An aspartate on one of the target's helices sits between a polar loop and a hydrophobic stretch of leucine, isoleucine and phenylalanine. It marks the site where a 116-residue nanobody is modelled against a Chitinophagaceae response regulator, possibly a single domain of that protein. Nothing here is measured: the structures are predictions, and every outcome is inferred from them.

Target: MYKLLPLAFNIINAIKMKILIIDDEEDYCMLIKDFYSSRNCETQMAHTLKDGLPLLEIFSPEILFLDNNLPDGSGWTFVDTILNKNPGLRIHLVSAYKPETKNISSLDKVKVWEKPISLKNLAEIIQV

Starting nanobody: EVQLVESGGGLVQAGGSLRLFCAASGFTLSDYLVAWLRQAPGKRREWVALISSSGRIAYADSVKDRFTISRDNAKNTVSLQMNSLKPEDTAIYFCARYEANYKALWGQGTQVTVSS

Here is the predicted structure of the unmutated complex.
Amino acid sequence: MYKLLPLAFNIINAIKMKILIIDDEEDYCMLIKDFYSSRNCETQMAHTLKDGLPLLEIFSPEILFLDNNLPDGSGWTFVDTILNKNPGLRIHLVSAYKPETKNISSLDKVKVWEKPISLKNLAEIIQV
Amino acid sequence: EVQLVESGGGLVQAGGSLRLFCAASGFTLSDYLVAWLRQAPGKRREWVALISSSGRIAYADSVKDRFTISRDNAKNTVSLQMNSLKPEDTAIYFCARYEANYKALWGQGTQVTVSS
């Protein structure tokens, strides 16, 4: 396991990890946002695809939590397009029910979760 | 013709305030996510504030509590009230309209200069 250099440690502390949540359940988004705000993360949320997908460019997150069942469509149908335009983005697909993944050709490049994601797993997602 | 025009930039002393305006023509601004971004000399363009089509507002951490974005649907404008300005806020400020398909329409920008 590599140790962080003193300069790299200072850079990590000065630059917040950016996390985007696209999910229509506002209370769940706020829970995740509150969890990460205590951990030096900058977190943004959107509750529709129309509002959320532009944030990939504007906010340029390092981590995306993407729900499937959104008011304006199925979020997971955009996974391949999102990865193509954002190849370094770490995507966490979330669902309240057993996930349907047949139409996701990039499934090996993402993580899939059933809601709720445990706080232990949320902490592990942002570990270096 | 579809366009965005920024205005309200200028020179201001540190601690001062400015209000920027973004006027849209050829489309209804409230149908889109609109963002303010800025680019300082020698730096990458960074986001500042946004207002979504549903009216949800967000700010970059660096400007939170100092800047306020608002939308005037009657005038088809978005504005950015900038308070407690710092020299680090010196940049060209751009207004941009975004669509879900990653297409963006940009204005030409307005210069904000904050003197120490």

Numbering runs sequentially along each chain and follows no antibody scheme. At the start, the binder's CDR2 serines 52, 53 and 54 hydrogen-bond to that aspartate, target Asp51. Binder Trp47, Leu50 and Tyr98 cover the hydrophobic stretch between target Pro54 and Phe59, while binder Tyr102 reaches target Leu56 and Lys85. Each candidate mutates the parent, meaning the best design so far, and is compared with it.

## Candidate 1: CDR1 and CDR2

L33F+R56H is predicted to be deleterious. In the parent, binder Leu33 rests against target Asp51, and binder Arg56 grazes target Met45 and His47. The candidate cannot be placed reliably, so its new contacts are unknown. Phenylalanine may crowd the aspartate, or histidine may lack arginine's reach and charge.

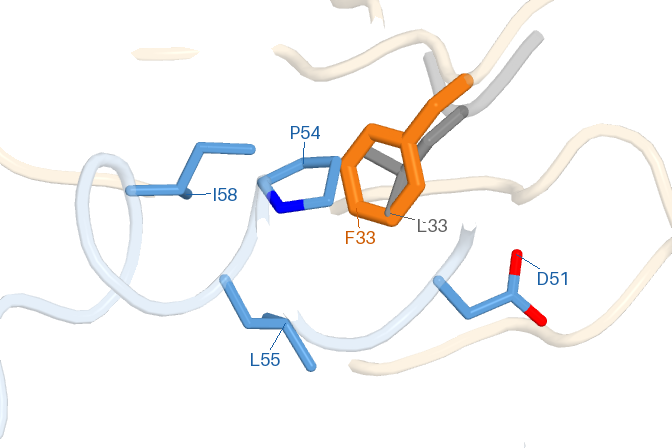
L33F near target Asp51, Pro54, Leu55 and Ile58, with the old side chain gray, the new one orange and target residues blue. In every panel, a dashed line is a polar contact in that particular model; the description keeps to bonds found in a majority of the models.

## Candidate 2: CDR1 and CDR3

D31N+Y98F gives a poorer predicted binder. Binder Asp31 makes a backbone hydrogen bond to target Lys50, whereas Asn31 only brushes it. Phe98 keeps the tyrosine's contacts with target Pro54, Glu57 and Ile58, and binder Asp61 gains a backbone hydrogen bond to target Glu42. Losing a negative charge beside the lysine is a plausible cost, though the missing hydroxyl could also matter.

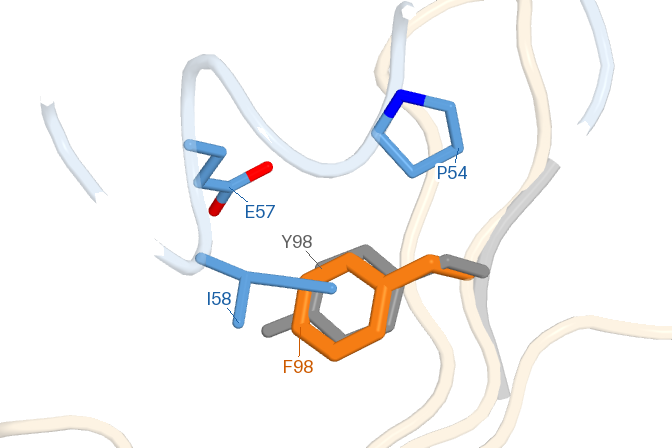
Y98F beside target Pro54, Glu57 and Ile58.

## Candidate 3: Two alanines

A35K+A100L is computed to be strongly unfavorable, and no dependable complex emerges. Binder Ala35 in CDR1 lies just within reach of target Ile58, while Ala100 in CDR3 skims target Lys50, Leu53 and Pro54. Lysine may bring a charge into hydrophobic surroundings, and leucine may need more room than the helix allows.

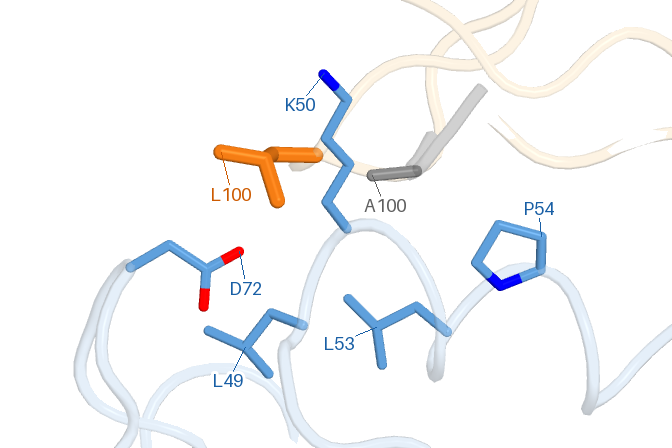
A100L with target Leu49, Lys50, Leu53, Pro54 and Asp72.

## Candidate 4: Positions 53 and 102

S53L+Y102W is a much poorer predicted binder, with an uncertain placement. The parent's Ser53 hydrogen-bonds to target Asp51 through both backbone and side chain, and leucine has no hydroxyl to offer. Tryptophan also enlarges the CDR3 ring lying against target Leu56 and Lys85, so either mutation could be responsible.

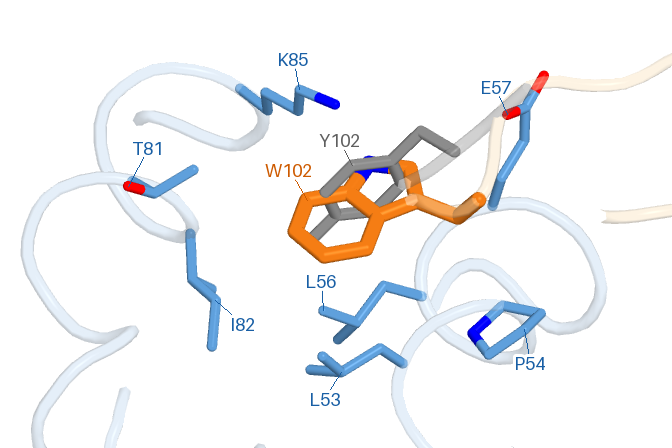
Y102W among target Leu53, Pro54, Leu56, Glu57, Thr81, Ile82 and Lys85.

## Candidate 5: Glutamine and glutamate

The prediction for S53Q+Y102E is strongly deleterious. Glutamine can donate hydrogen bonds, but may be too long to replace binder Ser53 at target Asp51. Binder Glu102 could in principle pair with target Lys85, yet it puts a charge where tyrosine covers target Leu56. No reliable structure is available to check either idea.

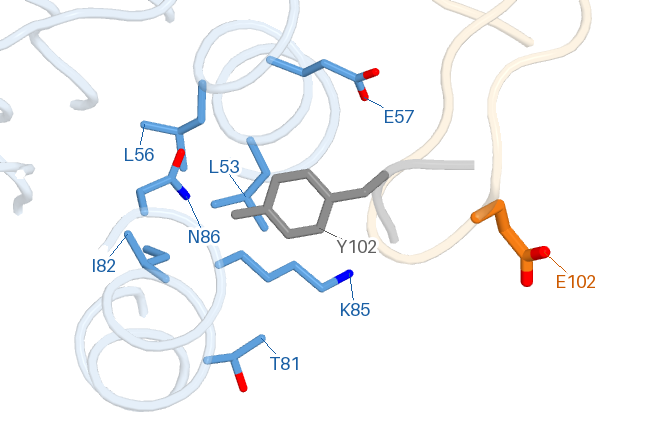
Y102E, laid onto the parent's pose, near target Leu53, Leu56, Glu57, Thr81, Ile82, Lys85 and Asn86.

## Candidate 6: Positions 35 and 102

A35N+Y102F is computed to be very unfavorable and yields no trustworthy pose. Phenylalanine retains the ring that meets target Leu56 and Lys85, while asparagine adds bulk and polarity near target Ile58. Binder position 35 is the likelier culprit, given the similar result with lysine there, but neither mutation is isolated.

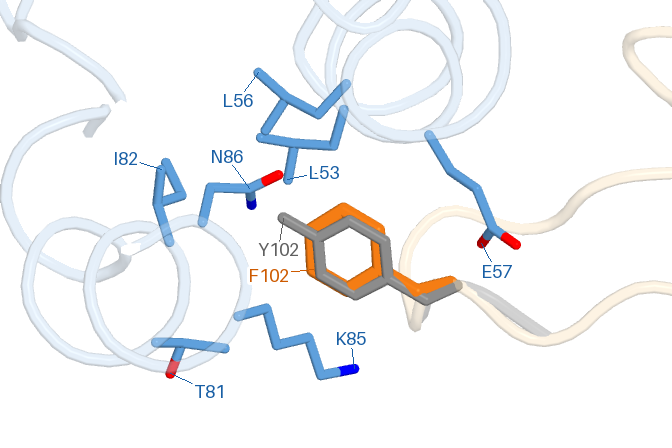
Y102F near target Leu53, Leu56, Glu57, Thr81, Ile82, Lys85 and Asn86.

## Candidate 7: Tyrosine and methionine

A58Y+Y102M is predicted to be deleterious. Binder Ala58 in CDR2 hardly reaches target Gln44, whereas Tyr58 lies against target Met45 and hydrogen-bonds to its backbone. Binder Met102 keeps the contacts with target Leu56 and Lys85 and adds Leu53. Binder Arg56 also gains a salt bridge to target Glu26, and binder Asn101 a backbone hydrogen bond to Lys85. These richer contacts do not explain the result.

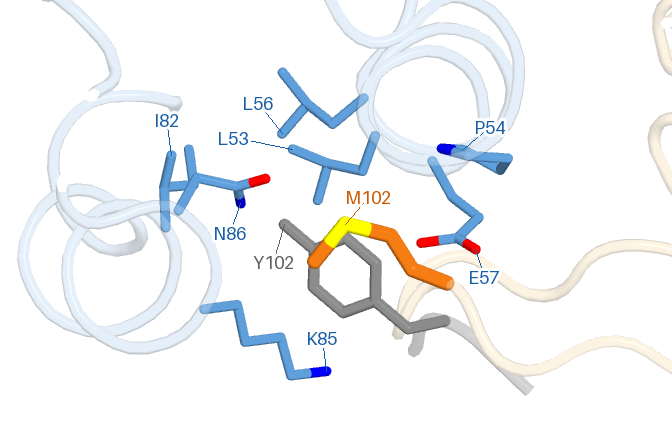
Y102M among target Leu53, Pro54, Leu56, Glu57, Ile82, Lys85 and Asn86.

## Candidate 8: Positions 58 and 100

With A58Y+A100S, the nanobody is a poorer predicted binder. Its Tyr58 again bonds to the backbone of target Met45, now leaning on target Leu55, and its Ser100 touches the helix only lightly, as alanine does. Binder Leu50 gains target Ile58, but binder Trp47 and Tyr59 lose target Gln44, and binder Asp61 stops resting against target Glu42. Tyr58 may shift the nanobody away from this strand, and it is common to both this setback and the last.

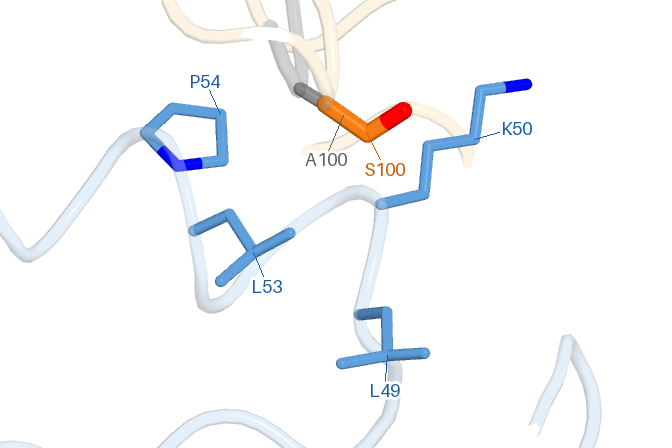
A100S beside target Leu49, Lys50, Leu53 and Pro54.

## Candidate 9: Two aromatics

S53W+N101Y is predicted to be highly deleterious, leaving the binding mode unresolved. Binder Asn101 has only a glancing contact with target Lys85 to lose, whereas Ser53 gives up the hydroxyl that bonds to target Asp51. Tryptophan is probably too bulky there, although Tyr101 may contribute.

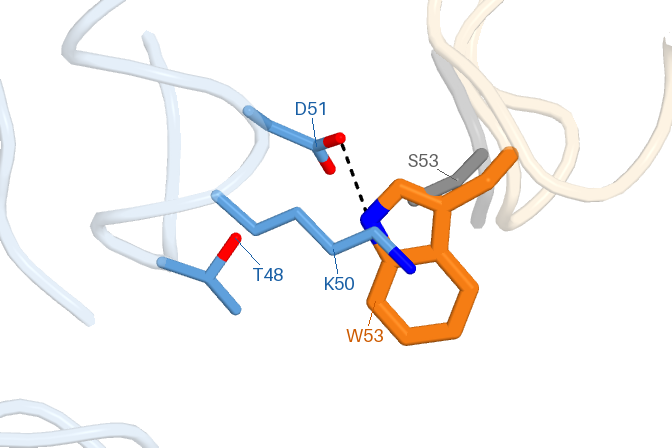
S53W near target Thr48, Lys50 and Asp51.

## Candidate 10: Positions 29 and 53

L29F+S53T is a better predicted binder and becomes the parent. Binder Thr53 preserves serine's hydrogen bonds to target Asp51 and also nestles against that residue and Lys50. Keeping the hydroxyl while adding just a methyl group appears to suit this spot. The gain comes despite lost hydrogen bonds from binder Ser52 and Ser54 to Asp51, and from binder Tyr59 to target Gln44. Binder position 29 makes no consistent target contact before or after, but phenylalanine could help by shaping CDR1.

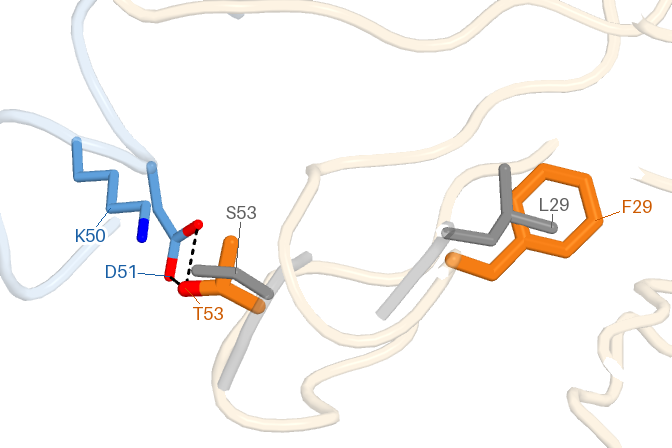
S53T and L29F, with target Lys50 and Asp51.

## Candidate 11: Position 102

Y102W alone is predicted to be neutral, so the parent stays. Binder Trp102 keeps target Lys85 and exchanges Leu56 for Leu53, Phe78 and Thr81. This patch seems to accept a larger ring without rewarding it. That points toward S53L as the problem in candidate 4, although the parent differs.

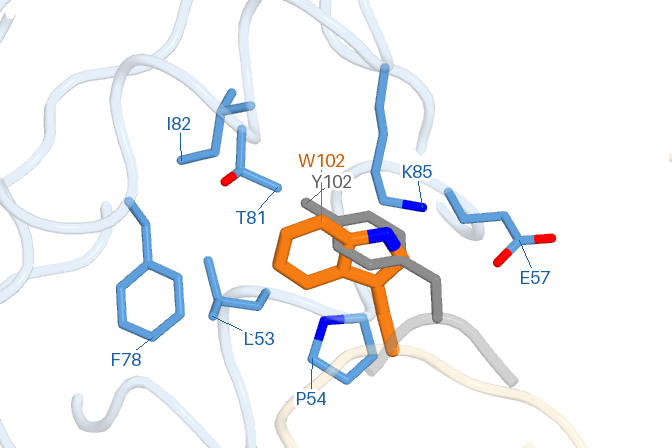
Y102W with target Leu53, Pro54, Glu57, Phe78, Thr81, Ile82 and Lys85.

## Candidate 12: Arginine and methionine

S54R+Y102M is computed to be favorable, and both mutations carry forward. Binder Ser54 is by now only in faint contact with target Asp51, and Arg54 instead lies along target Thr48. Binder Met102 again adds target Leu53 to Leu56 and Lys85, perhaps because a flexible, nonpolar chain fits well between the leucines. Neither mutation can take sole credit, but Met102's presence here casts further suspicion on A58Y in candidate 7.

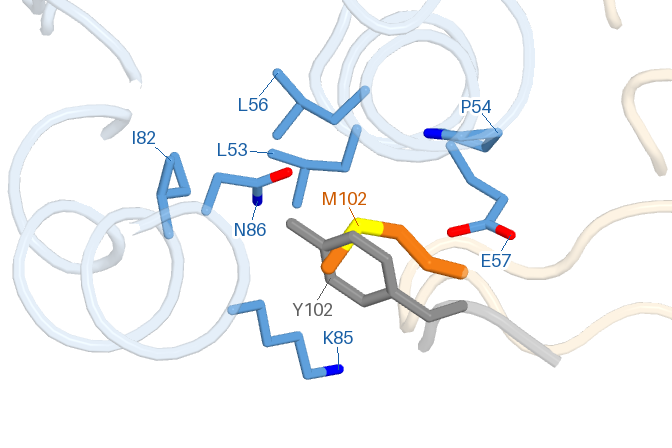
Y102M beside target Leu53, Pro54, Leu56, Glu57, Ile82, Lys85 and Asn86.

## Candidate 13: Position 52

S52Q is predicted to be beneficial and joins the parent. Going in, binder Ser52 once more has a hydrogen bond to target Asp51. The longer glutamine reaches the backbone of target Met45 instead, while lying against Ala46 and Asp51. Binder Leu33 and Leu50 close onto target Leu55, and binder Trp47 loses target Gln44. The gain belongs to this single mutation, probably because it links the target's strand to its helix.

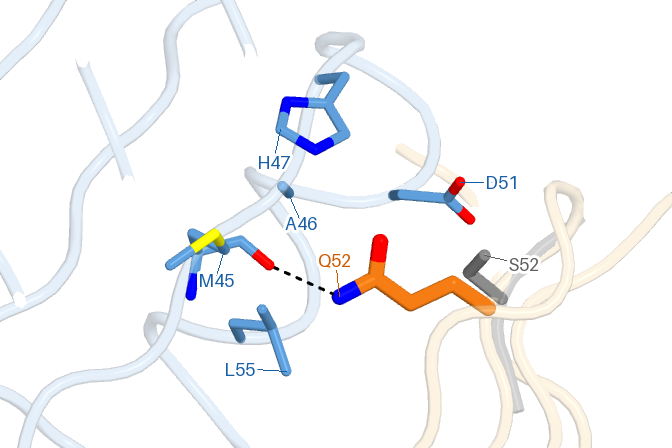
S52Q among target Met45, Ala46, His47, Asp51 and Leu55.

## Candidate 14: Position 54

R54D is computed to be neutral and is not kept. The binder loses arginine's contact with target Thr48 and places a negative charge close to target Asp51. Both would be expected to hurt, so the contacts do not account for the outcome. This position may simply be permissive, which hints that Met102 matters more in candidate 12.

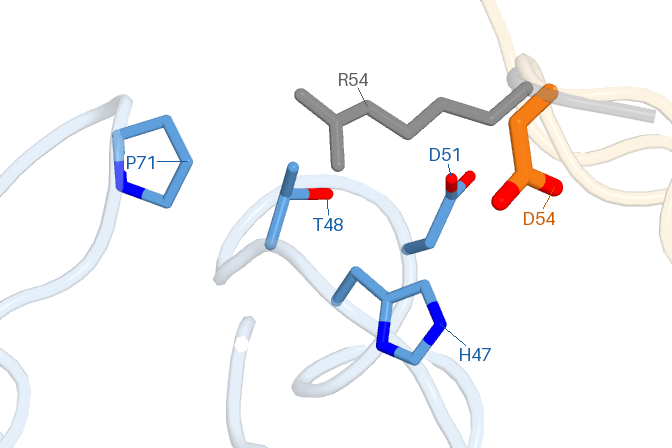
R54D near target His47, Thr48, Asp51 and Pro71.

## Candidate 15: Positions 52 and 56

Q52I+R56M makes a far poorer predicted binder that has no reliable pose. In the parent, binder Arg56 now forms a salt bridge with target Glu26, hydrogen-bonds to His47 and lies against Met45. Methionine cannot reproduce those polar interactions, nor can isoleucine replace the bond from binder Gln52 to the Met45 backbone. Their combined loss probably explains the drop.

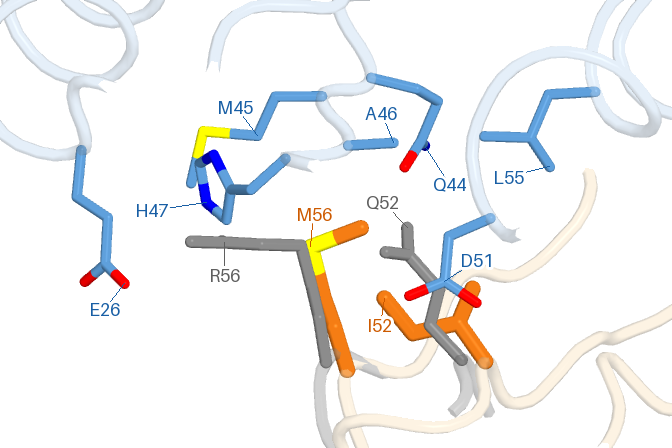
Q52I and R56M with target Glu26, Gln44, Met45, Ala46, His47, Asp51 and Leu55.

## Candidate 16: Positions 52 and 54

Q52M+R54Y is computed to be unfavorable. Binder Met52 keeps target Ala46 and Asp51 and adds Leu55, but has no hydrogen bond to Met45. Binder Tyr54 leaves target Thr48 and just brushes Asp51, while binder Leu50 gains target Ile58. Since position 54 tolerates aspartate, the missing glutamine amide is the likelier cause, though tyrosine is not cleared.

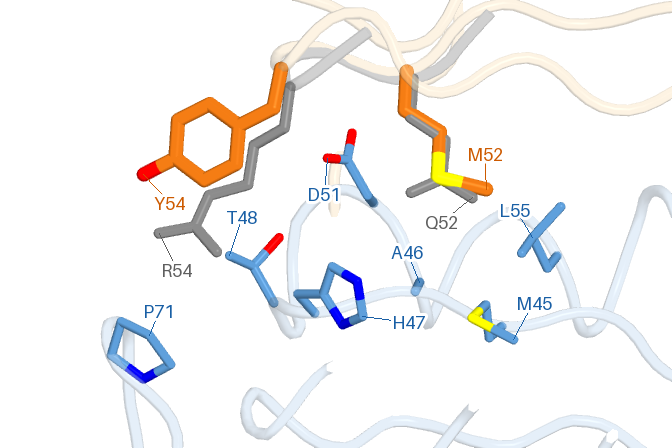
Q52M and R54Y with target Met45, Ala46, His47, Thr48, Asp51, Leu55 and Pro71.

## The resulting design

The best design overall is candidate 13, carrying L29F+S52Q+S53T+S54R+Y102M. It is a far better predicted binder than the starting nanobody, and its interface is modelled with confidence.

Final nanobody: EVQLVESGGGLVQAGGSLRLFCAASGFTFSDYLVAWLRQAPGKRREWVALIQTRGRIAYADSVKDRFTISRDNAKNTVSLQMNSLKPEDTAIYFCARYEANMKALWGQGTQVTVSS

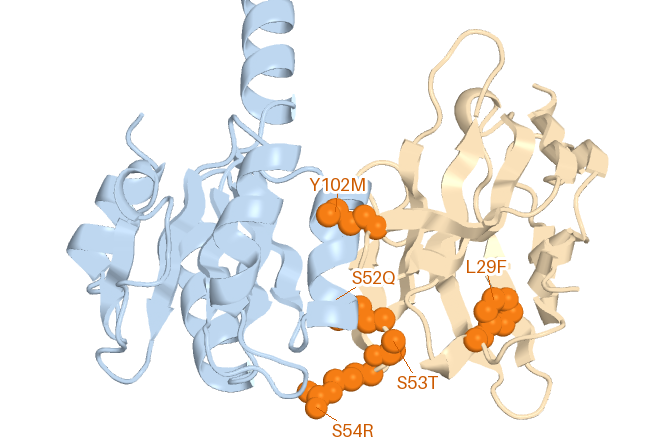
The whole final complex, with the target pale blue, the binder pale orange and side chains that differ from the start as orange spheres.

## What the predictions favor

Around target Asp51, the predictions favor a precisely fitted, polar CDR2. Binder position 53 does best with a small hydroxyl-bearing side chain, here threonine. Position 52 prefers glutamine, which reaches the backbone of target Met45. Binder Arg56 is worth keeping for target Glu26 and His47, as is binder Asp31 beside target Lys50, whereas position 54 accepts either charge.

Along the helix, they favor nonpolar cover: binder Leu33 and Leu50 on target Leu55, binder Trp47 on target Ile58 and Phe59, and binder Tyr98 over target Pro54, Glu57 and Ile58. Binder position 102 suits a sizeable hydrophobic residue, with methionine spanning target Leu53, Leu56 and Lys85. Framework Asp61 forms a salt bridge with target Lys16 despite sitting near target Glu42, and is never varied.

The binder changes to avoid are larger side chains than threonine at 53, hydrophobic replacements at 52, loss of arginine at 56, and enlargement of the alanines at 35, 58 and 100. These cautions all come from paired mutations, so they are less certain than the predicted benefit of Gln52.